Mapping a minibinder's contacts on a plant glutathione transferase

The target is a glutathione transferase from the grass family (Poaceae), and the sequence may be one domain of it; the binder is a 65-residue minibinder.

Target sequence: MAVKVYGWTISPFVSRVLLCLEEAGVDYELVSMSRDTGDHRHPDHLARNPFGEVPVLEDGDLTLFESRAIARHVLRKYKPELLGSGSLEQSAMVDMWVEVEAHRMEPLAGAIAVECIVAPVLHGRERNQAVVDENVEKLKKVLEVYEARLA

Starting binder sequence: MSEEAKKLLLLFPYDPVVLSIFFPGKSKEEVEQIAREAFLAVKNATPEEYKEFIREVVEFLRERR

The two are predicted to dock like this:
Amino acid sequence: MAVKVYGWTISPFVSRVLLCLEEAGVDYELVSMSRDTGDHRHPDHLARNPFGEVPVLEDGDLTLFESRAIARHVLRKYKPELLGSGSLEQSAMVDMWVEVEAHRMEPLAGAIAVECIVAPVLHGRERNQAVVDENVEKLKKVLEVYEARLA
Amino acid sequence: MSEEAKKLLLLFPYDPVVLSIFFPGKSKEEVEQIAREAFLAVKNATPEEYKEFIREVVEFLRERR
């Protein structure tokens, strides 16, 4: 059975899932949905994900939402070496940095992207510069931690 | 649309600070404009175009390892 991913092209959360599938060499179908026609609010999709969000993965009888959980499933099943399967310590370190990205980076980067790109391009709304500036300052501090680790 | 911009849209929510690291010779305004152009282009991509774009990003990341 082919793996299916439900979503639309502009979602970075859909991109996260597709990147993992391509990296693992998994054959999959992207079932294209339209935000404009409300496909994510359709009863069929709400049965897959009660929050009405994308992405959703179908892998055999498994239906899964939350892009980070989907990514872990894909890698655990199809390319476990990328999750640090060589030892418990390596796996714990991978989990730690995934949580850092989820809690310390994504909310800041997402708020900036909403104001700089999504609001003006999709909604015709002027960005809130105070929100952008605040999140940029916080994000710079997070990036300093990443830079120190990679040095 | 620039191929580099397409890859950056997929790697992160588009953020002038983060993306300026990948475009060191460009201002935040220039990077933001690149992001908007890439966002619009990807918004209308067919499923097949989008999957190919993802493959290009995977190859880009593999080259950085």

Every verdict on binding below is a model's computed judgment of the interface, and the structures are computed too; nothing here has been measured.

Glutathione transferases are enzymes that attach glutathione to other molecules. The site is largely greasy, with target residues such as Ile10, Leu18, Leu19, Ile117, Val121, Leu139 and Leu143. Charge sits around it: Glu22 and Glu23 are negative, Lys79 and Arg127 positive. In the starting design, binder helix 2 lies against Cys116, Val136 and Leu139, helix 3 against Ile10, Ile117 and Val121, and helix 4 against Leu18, Leu19 and the two glutamates. This design is the first parent.

The first mutant carries p.Lys43Ile in helix 3 and p.Arg65His in the C-terminal loop, and it ranks lower than the parent. In the parent, Lys43 lies along the target's Ile10 and Leu122, while Arg65 forms a salt bridge with Glu23. The model cannot place either new side chain reliably. Histidine is mostly uncharged at neutral pH, so a weaker pull on Glu23 may contribute. The parent stays.

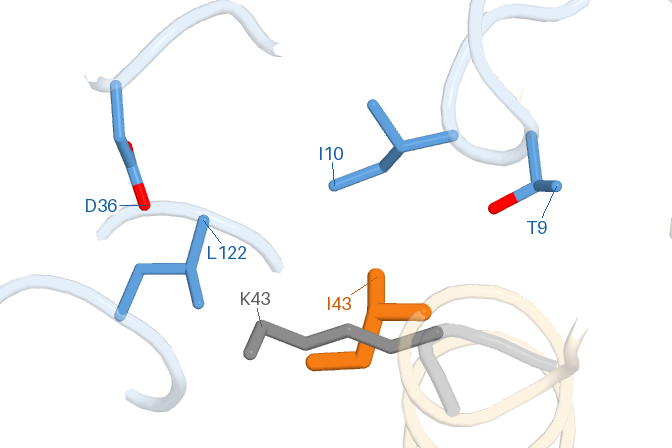
p.Lys43Ile, with the old side chain gray, the new one orange and target residues Thr9, Ile10, Asp36 and Leu122 blue. In every panel, a dashed line is a polar contact in that particular model; the text follows the consensus of the predictions, so the two can differ.

Next come p.Pro47Lys and p.Lys51Ile, both in helix 4. Together they are predicted to be tolerated, ranking level with the parent. Pro47 only grazes Leu30 and Ser32; Lys47 rests on Leu30 and its side chain hydrogen-bonds to that residue's backbone. Ile51 gives up Lys51's hydrogen bond to the backbone of Tyr28 and keeps only slight contacts. The new bond may offset the lost one. The parent is unchanged.

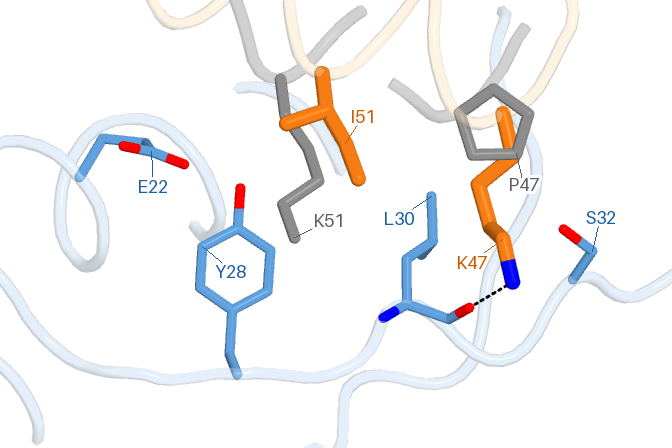
p.Lys51Ile and p.Pro47Lys beside target residues Glu22, Tyr28, Leu30 and Ser32.

In helix 3, p.Glu32Met joins p.Leu40Met. By the model, this mutant is less likely to bind. Glu32 pairs with the target's Arg127 in a salt bridge, and Leu40 sits against Val121; neither methionine gets a dependable position. Methionine has no charge to offer Arg127, a plausible reason for the drop. The parent stays.

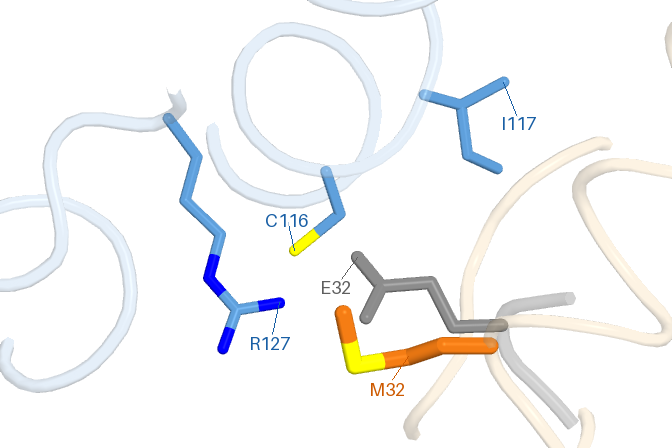
p.Glu32Met near target residues Cys116, Ile117 and Arg127.

Another mutant pairs p.Ala35Trp in helix 3 with p.Pro47Glu in helix 4, and ranks far lower. Ala35 is a small residue resting on Ile117, and Pro47 makes its light contact with Leu30 and Ser32. Both replacements lack a trustworthy placement. Tryptophan's bulk where alanine sat may be part of the trouble, though the two mutations cannot be separated. The parent is kept.

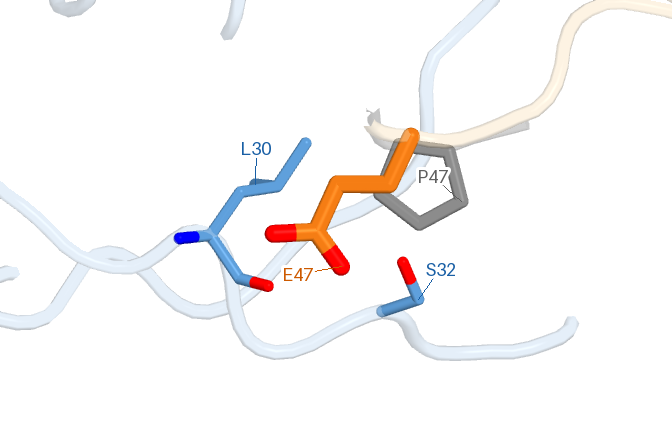
p.Pro47Glu near target residues Leu30 and Ser32.

Here p.Lys43Ile returns, now with p.Ile21Gly in helix 2, and the pair is predicted to be damaging. Ile21 has a slight contact with Leu143, while Lys43 touches Ile10 and Leu122. The model is unsure of both new residues. Glycine has no side chain to offer Leu143, which may matter a little. The parent does not change.

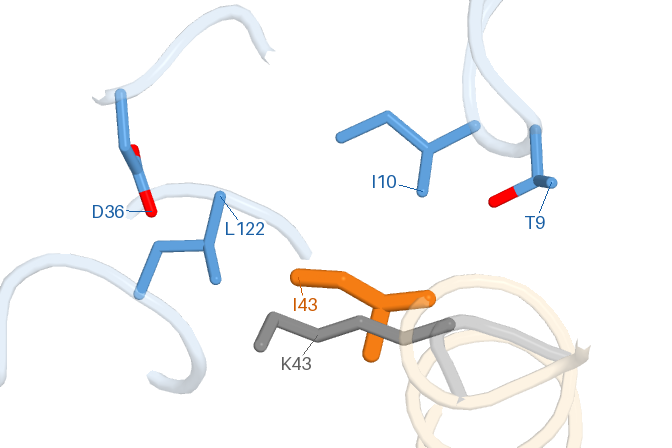
p.Lys43Ile near target residues Thr9, Ile10, Asp36 and Leu122.

With p.Arg36Ser in helix 3 and p.Lys51Val in helix 4, the mutant ranks lower. Arg36 covers Ile117 and Val121; Lys51 touches Tyr28 and hydrogen-bonds to its backbone. Neither new side chain is placed with confidence. Isoleucine at 51 also lost that bond without a drop in rank, so serine's shorter reach at 36 may weigh more. The parent remains.

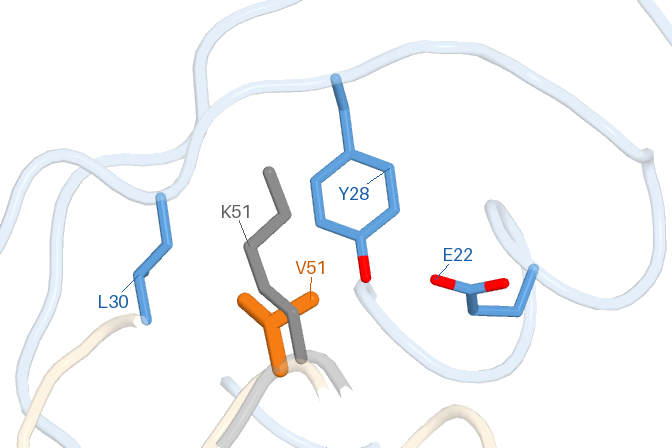
p.Lys51Val near target residues Glu22, Tyr28 and Leu30.

The mutations p.Glu32Lys, in helix 3, and p.Arg65Leu, in the C-terminal loop, make a mutant that is less likely to bind, by the model. Each removes a salt bridge: Glu32 with Arg127, Arg65 with Glu23. The new side chains have no reliable pose. Lysine would bring positive charge towards the positive Arg127, so repulsion is a likely factor. The parent stands.

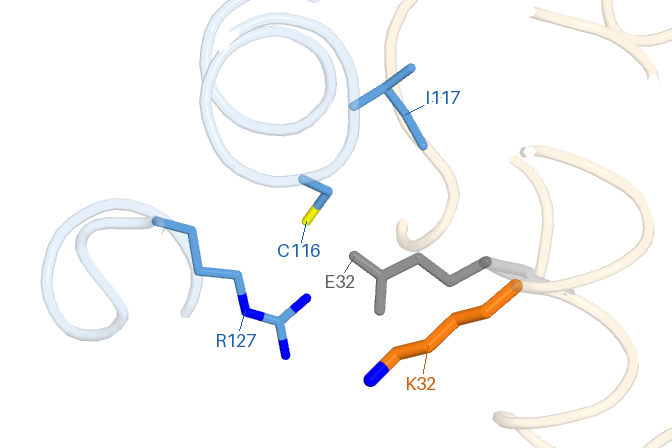
p.Glu32Lys, laid onto the earlier design's pose, with target residues Cys116, Ile117 and Arg127.

Two helix 3 mutations follow, p.Ala35Val and p.Phe39Ile. The mutant probably ranks lower, a less certain call than most. Phe39 spans Ile10, Ile117, Val121 and Leu122; Ile39 keeps only Ile10 and Ile117. Val35 has no steady contact, and the Glu32 salt bridge with Arg127 disappears. Isoleucine is smaller than phenylalanine and probably covers less of this greasy patch. The parent is retained.

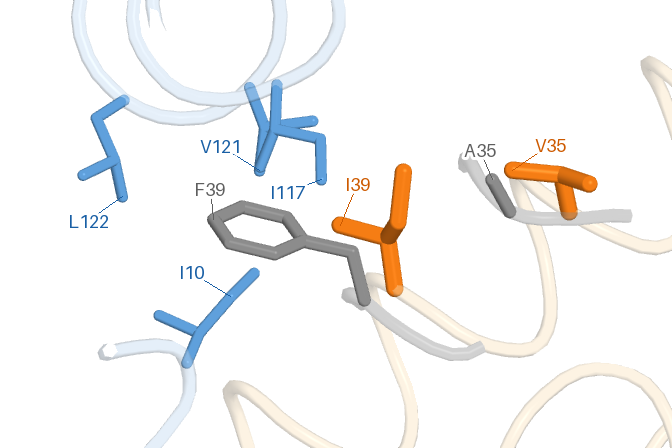
p.Phe39Ile and p.Ala35Val near target residues Ile10, Ile117, Val121 and Leu122.

Next, p.Ile54Trp in helix 4 is combined with p.Arg65Gln in the C-terminal loop, and the result ranks lower. Ile54 nestles among Ser15, Leu18, Leu19 and Glu22, and Arg65 pairs with Glu23. The model settles on no clear position for Trp54 or Gln65. Tryptophan is much larger than isoleucine, so crowding is possible. The parent carries on.

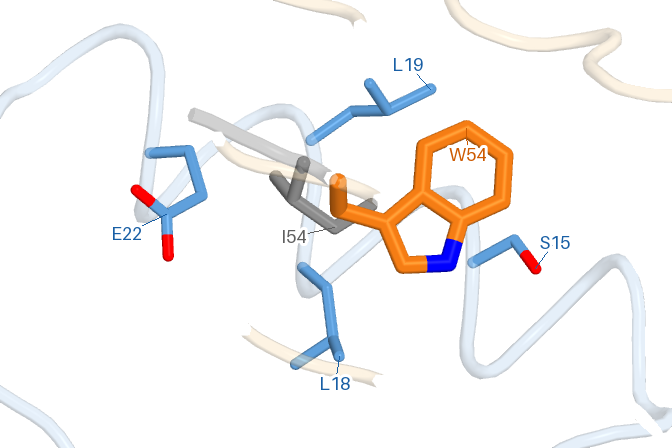
p.Ile54Trp near target residues Ser15, Leu18, Leu19 and Glu22.

Helix 4 then takes p.Tyr50His and p.Arg55Thr, a pair predicted to be damaging. Tyr50 lies against Thr9, Leu18 and Leu30, and its side chain hydrogen-bonds to Ser15 and to the backbone of Thr9. Arg55 forms a salt bridge with Glu22. Both replacements are left without a confident position. Threonine is uncharged and cannot pair with Glu22, which may explain part of the loss. The parent stays.

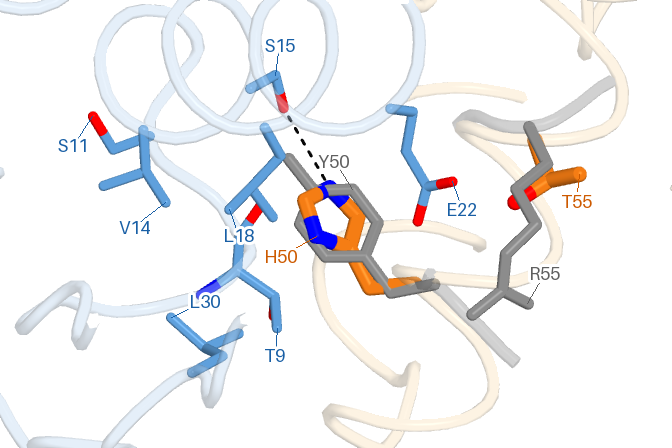
p.Tyr50His and p.Arg55Thr near target residues Thr9, Ser11, Val14, Ser15, Leu18, Glu22 and Leu30.

The mutations p.Leu10Ile, in helix 1, and p.Asp15Ser, in the loop after it, leave the mutant level with the parent. Leu10 rests on Ser15 of the target, where Ile10 makes only slight contact. Asp15 touches Ile112 and Leu139; Ser15 of the binder touches Ala109 instead. The backbone of binder Tyr14 also gains a hydrogen bond with that of Ala113, which may balance the losses. The parent is not replaced.

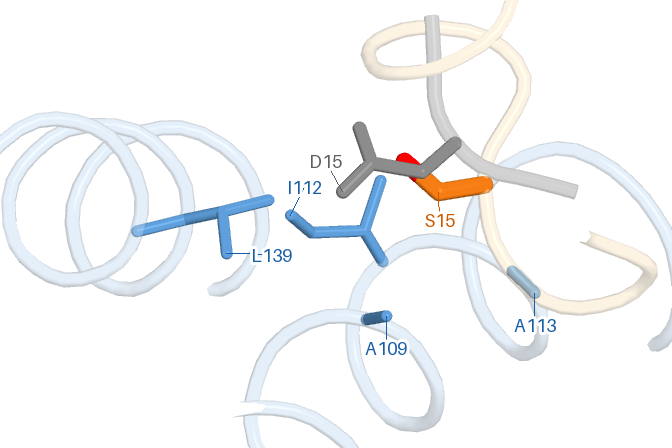
p.Asp15Ser near target residues Ala109, Ile112, Ala113 and Leu139.

With p.Leu40Arg in helix 3 and p.Val58Ala in helix 4, the mutant is predicted to be tolerated, with no real change in rank. Arg40 still lies on Val121, as Leu40 did. Ala58 only skims Leu19, Glu22 and Glu23, where Val58 sat firmly on Glu23. Binder Arg36 gains a side-chain hydrogen bond to the backbone of Cys116, perhaps making up for the smaller alanine. The parent holds.

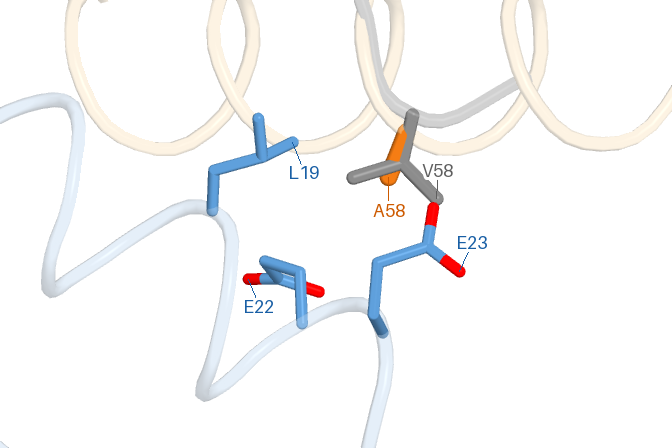
p.Val58Ala near target residues Leu19, Glu22 and Glu23.

Helix 4 next receives p.Ile54Leu and p.Arg62Asp, and the mutant ranks far lower. Ile54 has its contacts with Ser15, Leu18, Leu19 and Glu22, while Arg62 pairs with Glu23. The new residues have no dependable pose. Aspartate would set negative charge near the negative Glu23, so repulsion is a fair suspicion; the leucine's share is unknown. The parent remains.

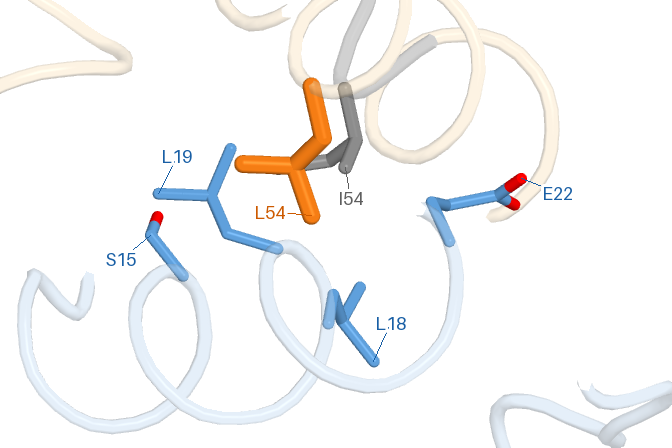
p.Ile54Leu, laid onto the earlier design's pose, with target residues Ser15, Leu18, Leu19 and Glu22.

The mutations p.Pro13Asn, in the loop before helix 2, and p.Val18Leu, in helix 2, are together predicted to be advantageous. Asn13 moves from Ala109 to Pro12. Leu18 keeps Val18's contact with Leu139 and adds Leu143, as a larger greasy side chain plausibly would. The salt bridge between Arg65 and Glu23 is lost, yet the rank still rises. This mutant becomes the parent.

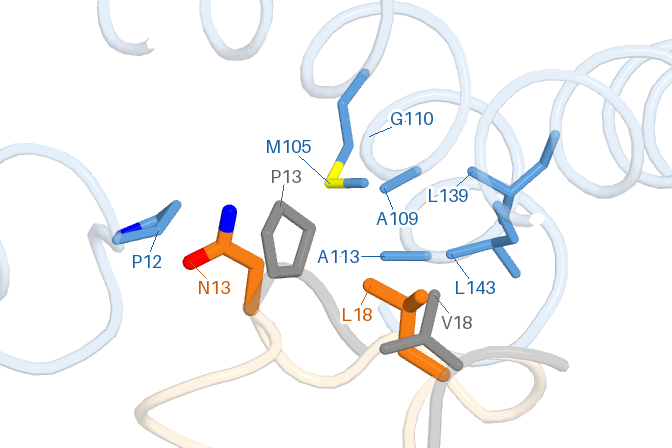
p.Val18Leu and p.Pro13Asn near target residues Pro12, Met105, Ala109, Gly110, Ala113, Leu139 and Leu143.

On that new parent, p.Leu9Pro in helix 1 and p.Leu40Ile in helix 3 give a mutant that ranks higher. Residue 9 has no steady target contact before or after. Ile40 lies on Val121 just as Leu40 did, while Tyr14 now touches Ile117 and Tyr50 touches Val14. The contacts do not clearly explain the gain. Both mutations are carried forward.

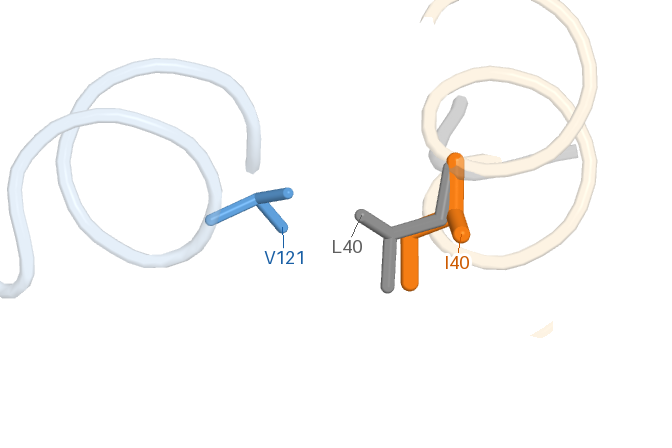
p.Leu40Ile near target residue Val121.

Finally, p.Gly25Asp, in a loop, and p.Lys43Met, in helix 3, make a mutant that is more likely to bind, by the model. Position 25 has no steady target contact either way. Lys43 touches Ile10 and Leu122; Met43 touches Ile10 and Val121. Methionine is long like lysine but uncharged, which may suit these greasy neighbors. Leu18 also reaches Met105. This mutant replaces the parent.

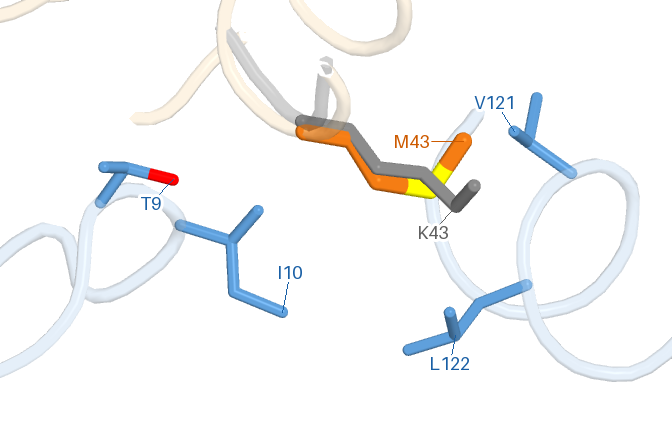
p.Lys43Met near target residues Thr9, Ile10, Val121 and Leu122.

That last mutant is the best design of the series, and it is predicted to rank far higher than the starting design. It carries p.Leu9Pro, p.Pro13Asn, p.Val18Leu, p.Gly25Asp, p.Leu40Ile and p.Lys43Met.

Final binder sequence: MSEEAKKLPLLFNYDPVLLSIFFPDKSKEEVEQIAREAFIAVMNATPEEYKEFIREVVEFLRERR

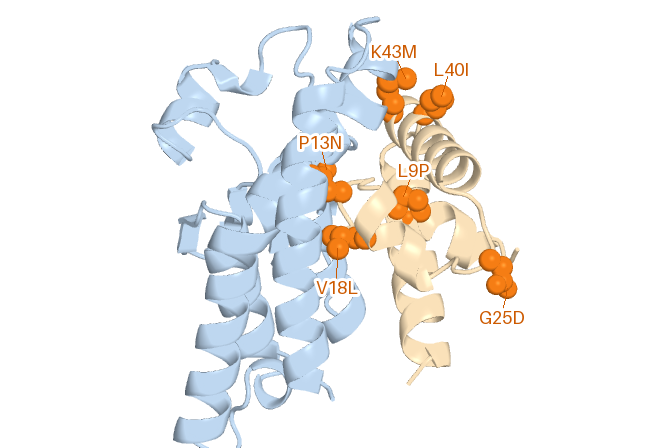
The whole final complex, with the target pale blue, the binder pale orange and the side chains that differ from the start as orange spheres.

What does this target want from a binder? The predictions favor greasy side chains sized to their neighbors. At 18, leucine reaches Met105, Leu139 and Leu143. At 39, phenylalanine spans Ile10, Ile117, Val118 and Val121, and the smaller isoleucine probably does worse. At 54, isoleucine fits among Leu18, Leu19 and Glu22; tryptophan and leucine both came with drops, though never alone. Position 43 seems to favor a long chain: methionine came with a gain, isoleucine with two losses. Position 40 is more forgiving, since isoleucine and even arginine kept contact with Val121. At 35, small alanine looks safest.

Charge should be opposite to the target's. Glu32 suits Arg127, while Arg55 and Arg62 suit Glu22 and Glu23. Arg65 also pairs with Glu23, but one improved mutant lacked that bridge, so it looks helpful rather than essential. Tyr50 is worth keeping for its mix of greasy contact and hydrogen bonds to Ser15. Lys51 bonds to the backbone of Tyr28, yet isoleucine there was tolerated alongside Lys47.

The predictions advise against negative charge near Glu23, positive charge at 32 facing Arg127, and great bulk at 35 or 54. Because every mutant carried two mutations, these lessons about single positions remain provisional.